Engineer: The target is an NTF2-related export protein from Mortierellaceae: MSDPLRAHIEIAATAADQFMNVYYNLHDTKREFLGRLYRDSSAILWNGNAYSGVKPFSEFIEKLPKSEHTVECYDAHPLPTADPNGAASLILNVSGTVQYKNEKSKRVFSQCFVLSMEGTSGTFYIWSDCFRFV

The starting nanobody, numbered sequentially along its chain, is: EVQLVESGGGLVQPGRSLTLSCAASGFKLVTYTAGWYRQAPGKQRELVAAIGVGRTDYADSVKGRFTISRDNAKNSIYLQMNSLRPEDTALYYCAAKQMGFFEEESYWGQGTQVTVSS

Backbone model:
Amino acid sequence: MSDPLRAHIEIAATAADQFMNVYYNLHDTKREFLGRLYRDSSAILWNGNAYSGVKPFSEFIEKLPKSEHTVECYDAHPLPTADPNGAASLILNVSGTVQYKNEKSKRVFSQCFVLSMEGTSGTFYIWSDCFRFV
Amino acid sequence: EVQLVESGGGLVQPGRSLTLSCAASGFKLVTYTAGWYRQAPGKQRELVAAIGVGRTDYADSVKGRFTISRDNAKNSIYLQMNSLRPEDTALYYCAAKQMGFFEEESYWGQGTQVTVSS
């Protein structure tokens, strides 16, 4: 039997890479579709402001100026689970800068995601999102 | 060049056991969800068992009798079928779908026949 931890690490790395290829590009160029990565149950905190539900969060995000995110680094790690049949989850920490169209200076940001899979569907979604300007 | 190949089917008497195997090639199964489906003559294909990352799901009709498992080193999944009944007679298919944030298409094997009869 293969090492279960090694399998979880490989899955987490794969999911994180796929997510990073999509999330900030979607935010910057097709922001109206960003909500599809979330669920109404997602725990969202944006600079200390909590959002409950995809619709209120989407309405907030769509009011932000046009953005260009530059990711400086990210780390991903699988989350341990007490249930051996529990859903795959990973934590993803991102650091970078964002340039808003109406601002001269870039802002430094930190963002932490927890990504989770719905059952055995093979589809990941954002379980938790914590964003902050630093 | 992606391929799923099932094996292990056959004719068995009621109450006996079989193990089905599904070997994947052309991709690493570890980053996919996978499962077993079956189709009896004149019926629709139905899910038997699915395996994701650390999670399994079973059809109600097979719970407690069948067990799905994965061996990532052998790039394979298995279905242990215990206490077989005539109604388990079907063509059994292996399927796999890549994990992701958007819906992906499934890959399917050719099927292996399981026949349970006296």

Analyst: Every structure and outcome here comes from prediction, and none from measurement.

Engineer: The first round changes the binder's CDR3, G to S at position 100. The glycine's backbone hydrogen-bonds to the backbone of target G122 and F124. Is the variant predicted to bind more or less avidly?

Analyst: About equally avidly, so the starting design remains the current lead. Serine keeps the same backbone bonds, which suggests there is room for a small side chain.

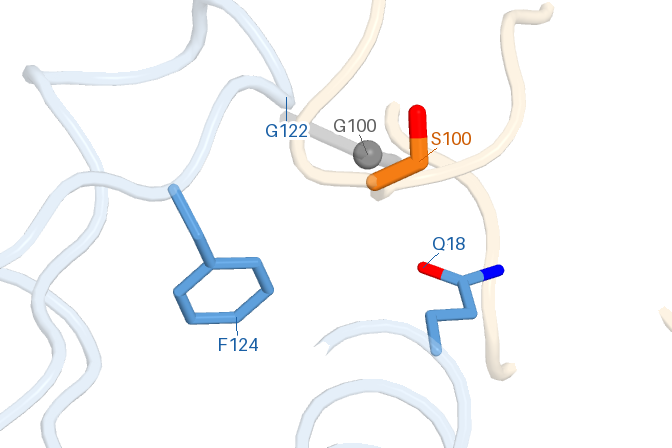
G to S at position 100 beside target Q18, G122 and F124, with the old residue gray, the new one orange and the target's residues blue. The close-ups each come from a single predicted structure, whose polar contacts are dashed; the text follows the consensus of the predictions, so the two can differ.

Engineer: Binder F101 rests against target F19, L37, L115, F124 and Y125. Does F to Y at position 101 give the target a stronger partner?

Analyst: No, a weaker one by prediction, and F101 stays. The variant has no reliable modelled placement. The surroundings are largely hydrophobic, so burying tyrosine's hydroxyl may be costly.

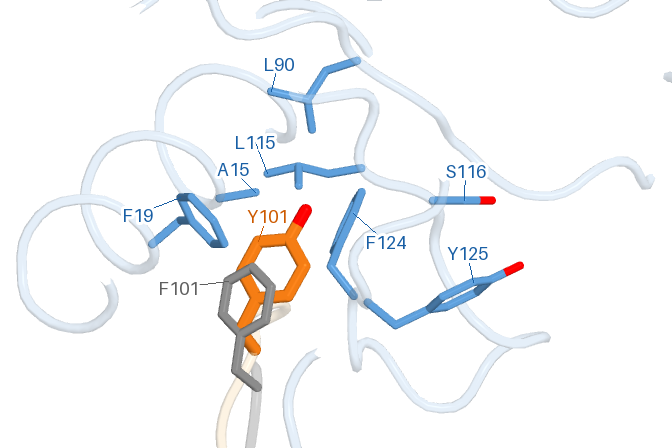
F to Y at position 101, among target residues including F19, L115, F124 and Y125.

Engineer: Binder Q98, in CDR3, only grazes target Q18 and G122. Q to L at position 98: keep or toss?

Analyst: Either. Predicted binding is about the same, and the current lead keeps Q98. Leucine just brushes target G122, so glutamine's amide seems to contribute little.

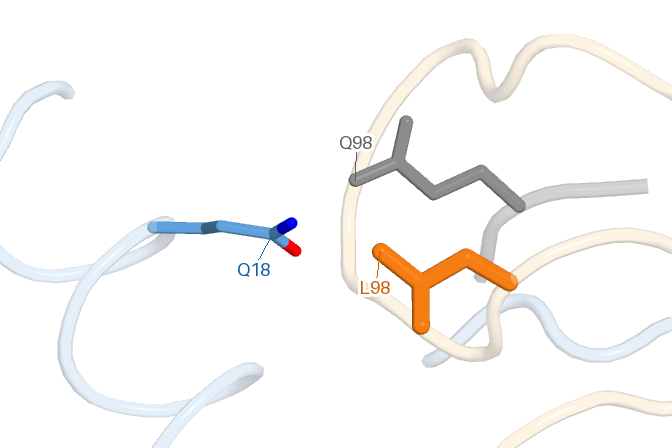
Q to L at position 98, near target Q18.

Engineer: Binder M99 lies against target I11, M117 and G122. How does M to S at position 99 rate for binding?

Analyst: Harmful, the prediction says, so M99 stays. No dependable bound structure emerges. Serine is probably too short and polar to cover that hydrophobic patch.

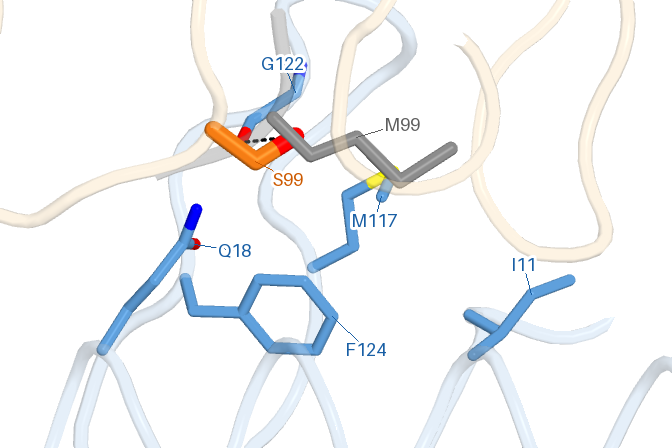
M to S at position 99, with target I11, Q18, M117, G122 and F124.

Engineer: Back to binder F101, nestled among target F19, L37, L115, F124 and Y125. What is the expected affinity change for F to S at position 101?

Analyst: A decrease, and the substitution is dropped. Its new contacts are uncertain. Together with the tyrosine result, this suggests the pocket prefers a side chain that is both large and nonpolar.

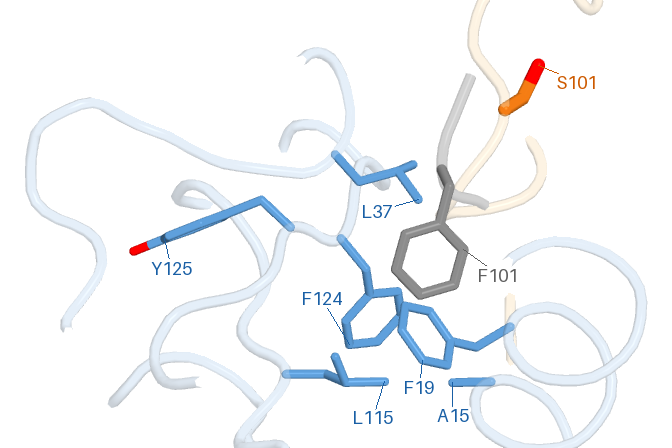
F to S at position 101, laid onto the earlier design's pose, with target residues including F19, L37 and F124.

Engineer: Binder E104, in CDR3, makes no consistent contact with the target. With E to R at position 104, is binding modelled as more or less avid?

Analyst: More avid, and this variant becomes the current lead. R104 hydrogen-bonds to Q18 on a target helix, and binder F101 gains contact with target A15. Arginine's length and hydrogen-bond donors probably let it engage a partner that glutamate did not.

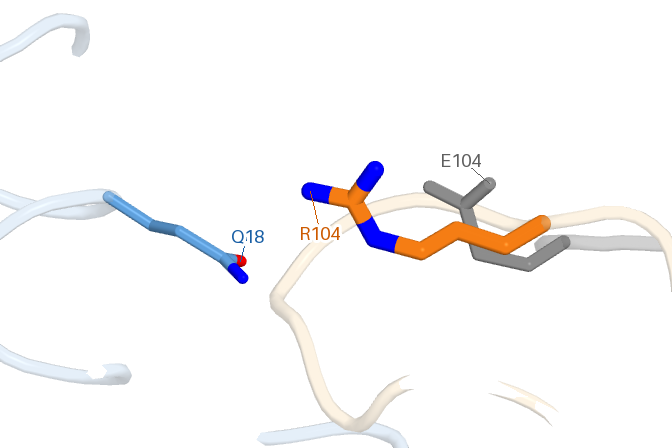
E to R at position 104, beside target Q18.

Engineer: Binder K97, in CDR3, hydrogen-bonds to the backbone of target S121. Does K to R at position 97 make a stronger partner than the current lead?

Analyst: No, an equivalent one in the predictions, so K97 stays. Arginine only skims target S121, while binder R104 gains a hydrogen bond to target T123. The loss and gain may offset each other.

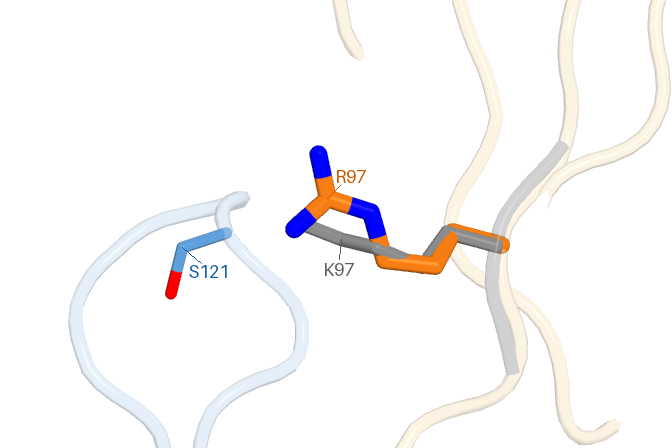
K to R at position 97, beside target S121.

Engineer: In the current lead, binder Q98 lightly touches target T14, Q18 and G122. Q to S at position 98: keep or toss?

Analyst: Toss; predicted binding worsens. The variant cannot be placed with confidence, and such faint original contacts don't explain the loss. Since leucine was tolerated earlier, a larger side chain may help support the loop.

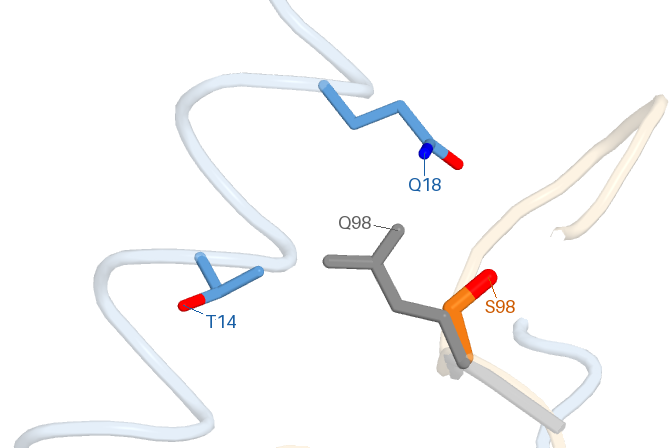
Q to S at position 98, near target T14 and Q18.

Engineer: Binder M99 now contacts target I11, M117, G122 and F124, and its backbone hydrogen-bonds to target Q18. Rate M to Q at position 99.

Analyst: Very harmful to predicted binding, so methionine stays. There is no trustworthy complex to inspect. Glutamine has similar length but a polar tip, which suggests that this patch needs hydrophobic character as well as reach.

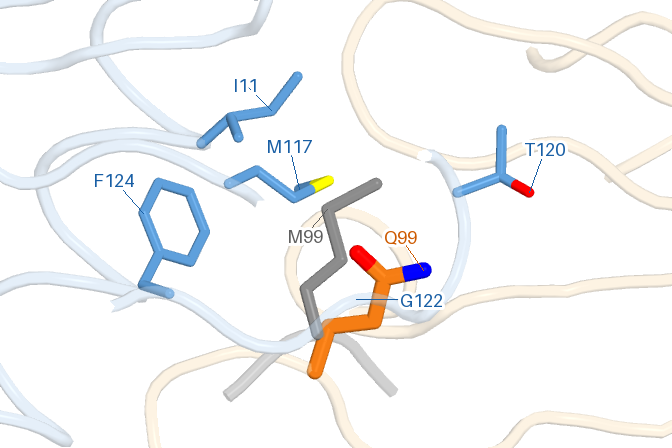
M to Q at position 99, with target I11, M117, T120, G122 and F124.

Engineer: In CDR1, binder T33 sits against target G122. What affinity change is expected from T to L at position 33?

Analyst: A large decrease, and T33 is retained. The bound arrangement is uncertain. Leucine is bulkier and lacks the hydroxyl, and it may crowd a spot where the target's backbone comes close.

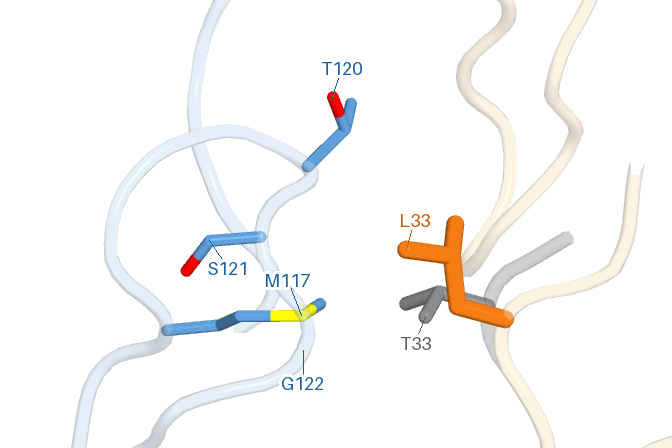
T to L at position 33, with target M117, T120, S121 and G122.

Engineer: This round repeats M to S at position 99, now in the binder carrying R104, where the methionine meets target I11, M117, G122, F124 and Q18. More or less avid?

Analyst: Far less avid by prediction, so the current lead stands. Again no reliable placement emerges. As with glutamine, the likely cost is lost hydrophobic packing.

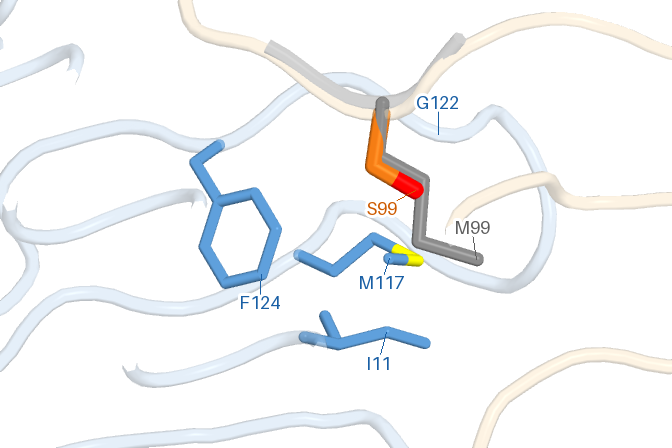
M to S at position 99, with target I11, M117, G122 and F124.

Engineer: Binder I51, in CDR2, hardly reaches target T120. Does I to M at position 51 give the target a stronger partner?

Analyst: No, a comparable one as computed, and I51 stays. Methionine also just grazes target T120, and binder T33 loses its contact with target G122. Position 51 seems too peripheral for this hydrophobic exchange to matter much.

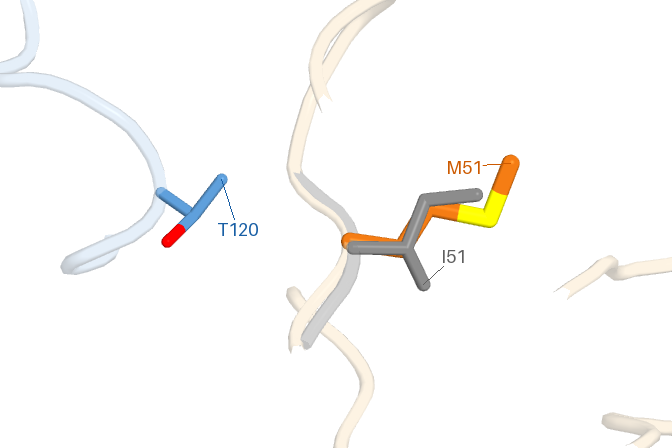
I to M at position 51, near target T120.

Engineer: The current lead still has binder T33 against target G122. T to H at position 33: keep or toss?

Analyst: Toss; modelled binding worsens sharply. Histidine's contacts can't be assigned reliably. A polar ring and a nonpolar leucine both fare badly, which points to size as the shared problem.

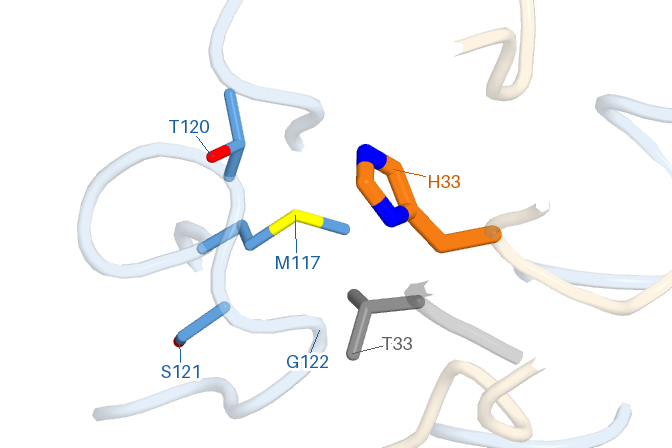
T to H at position 33, with target M117, T120, S121 and G122.

Engineer: Binder R55, in CDR2, leans on the target's loop at G119 and T120. How does R to V at position 55 rate?

Analyst: Most likely neutral for predicted binding, so it isn't carried forward. Valine keeps those contacts, although binder D57 loses its hydrogen bond to target T120 and binder F101 loses touch with target A15. Arginine's charge and length appear dispensable here.

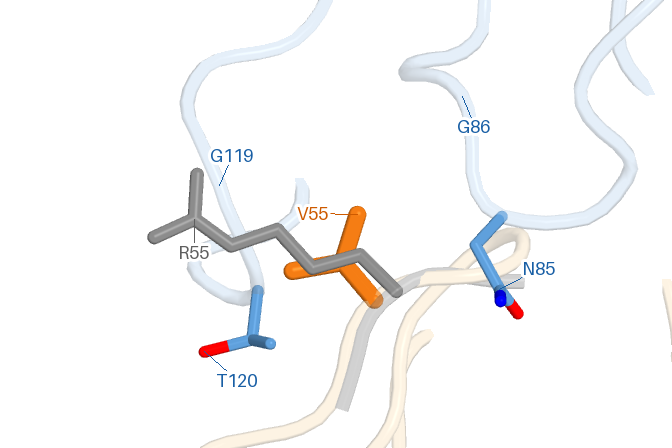
R to V at position 55, with target N85, G86, G119 and T120.

Engineer: Binder K97 still hydrogen-bonds to the backbone of target S121. What is the expected affinity change for K to V at position 97?

Analyst: A decrease, so lysine stays. Valine scarcely reaches target S121. Elsewhere, binder T33 gains contact with target T120, binder F102 with target L26, and binder R104 bonds to the backbone of target S121. Binder T31 and F101 lose target E10 and A15, respectively. Arginine also gave up lysine's bond but did no harm, so length or positive charge may be what counts.

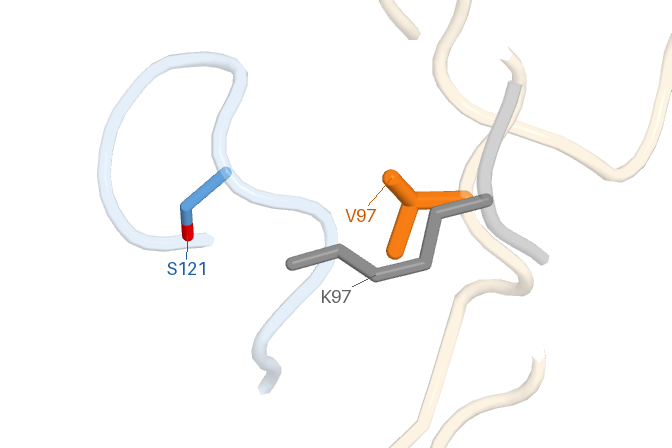
K to V at position 97, beside target S121.

Engineer: Binder G100 pairs backbone to backbone with target G122 and F124. Does G to L at position 100 make binding more or less avid?

Analyst: Much less avid in the prediction, and glycine stays. The variant finds no convincing bound position. Serine fitted here, so leucine's bulk probably keeps the backbones too far apart to pair.

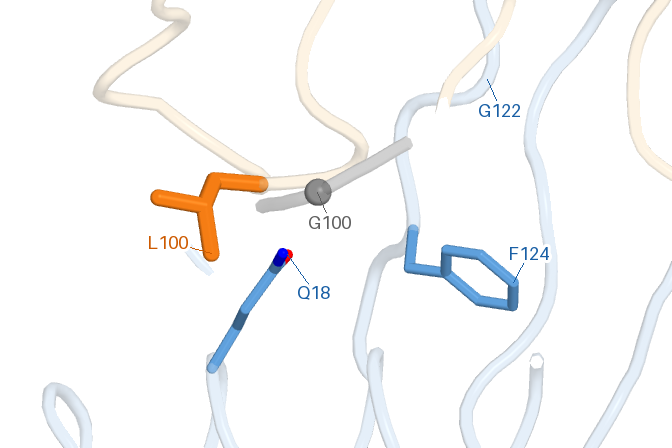
G to L at position 100, with target Q18, G122 and F124.

Engineer: Binder K28, in CDR1, forms a salt bridge with E10 on a target helix. Does K to R at position 28 make a stronger partner?

Analyst: Yes, a stronger predicted partner, and R28 joins R104 in the current lead. The salt bridge persists, so the contacts alone don't explain the gain. Arginine's broad charged group may meet the carboxylate with better geometry.

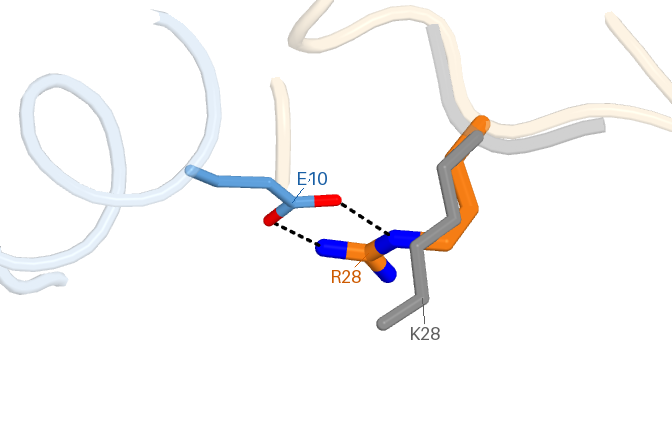
K to R at position 28, beside target E10.

Engineer: In this lead, binder R55 rests against target G119. R to E at position 55: keep or toss?

Analyst: Keep; predicted binding improves. E55 engages a different target loop, pairing backbones with N85, lying against G86 and A87, and hydrogen-bonding to the A87 backbone. Binder T33 gains contact with target T120, while binder D57 loses its bond there. Binder F101 trades target L115 and Y125 for Q18, and binder R104 bonds to the backbone of target G122. Valine was neutral, so the gain probably reflects this new fit more than the removal of arginine.

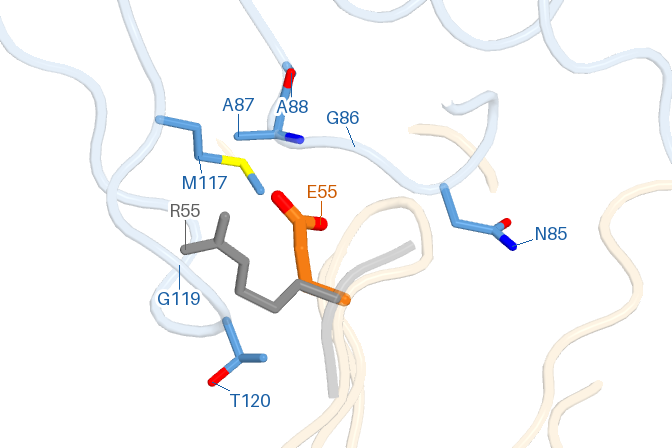
R to E at position 55, with target residues including N85, G86, A87 and G119.

Engineer: Which design ranks highest overall?

Analyst: The one combining E to R at position 104, K to R at position 28 and R to E at position 55. It is predicted to bind far better than the start, with a confidently modelled interface: EVQLVESGGGLVQPGRSLTLSCAASGFRLVTYTAGWYRQAPGKQRELVAAIGVGETDYADSVKGRFTISRDNAKNSIYLQMNSLRPEDTALYYCAAKQMGFFERESYWGQGTQVTVSS

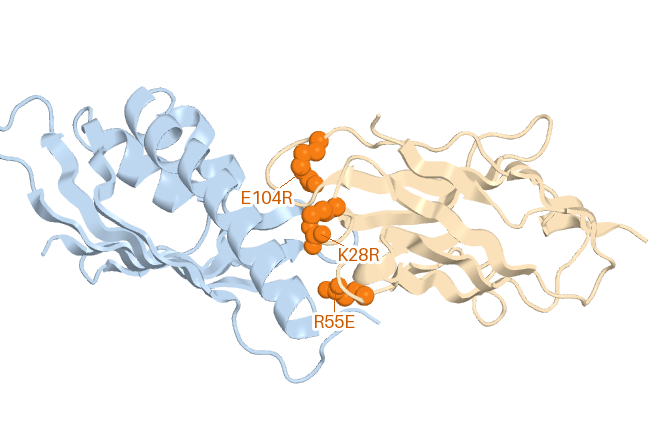
The whole final complex, with the target pale blue, the binder pale orange and the side chains that differ from the start as orange spheres.

Engineer: What does this target want from a binder?

Analyst: The predictions favor a CDR3 with a hydrophobic center. Binder M99 covers target I11 and M117, and binder F101 sits among target A15, F19, L37 and F124. Between them, a small residue at position 100, glycine or serine, allows backbone pairing with target G122 and F124.

Around that center, they favor polar contacts: binder R28 with target E10, binder E55 with the target loop from N85 to A87, and binder R104, which in the final design bonds to target G122 and T123. They also favor a compact threonine at binder position 33 and a long, positive side chain at 97.

In the binder, they disfavor bulk at 33 or 100, polar replacements at 99 or 101, valine at 97 and serine at 98.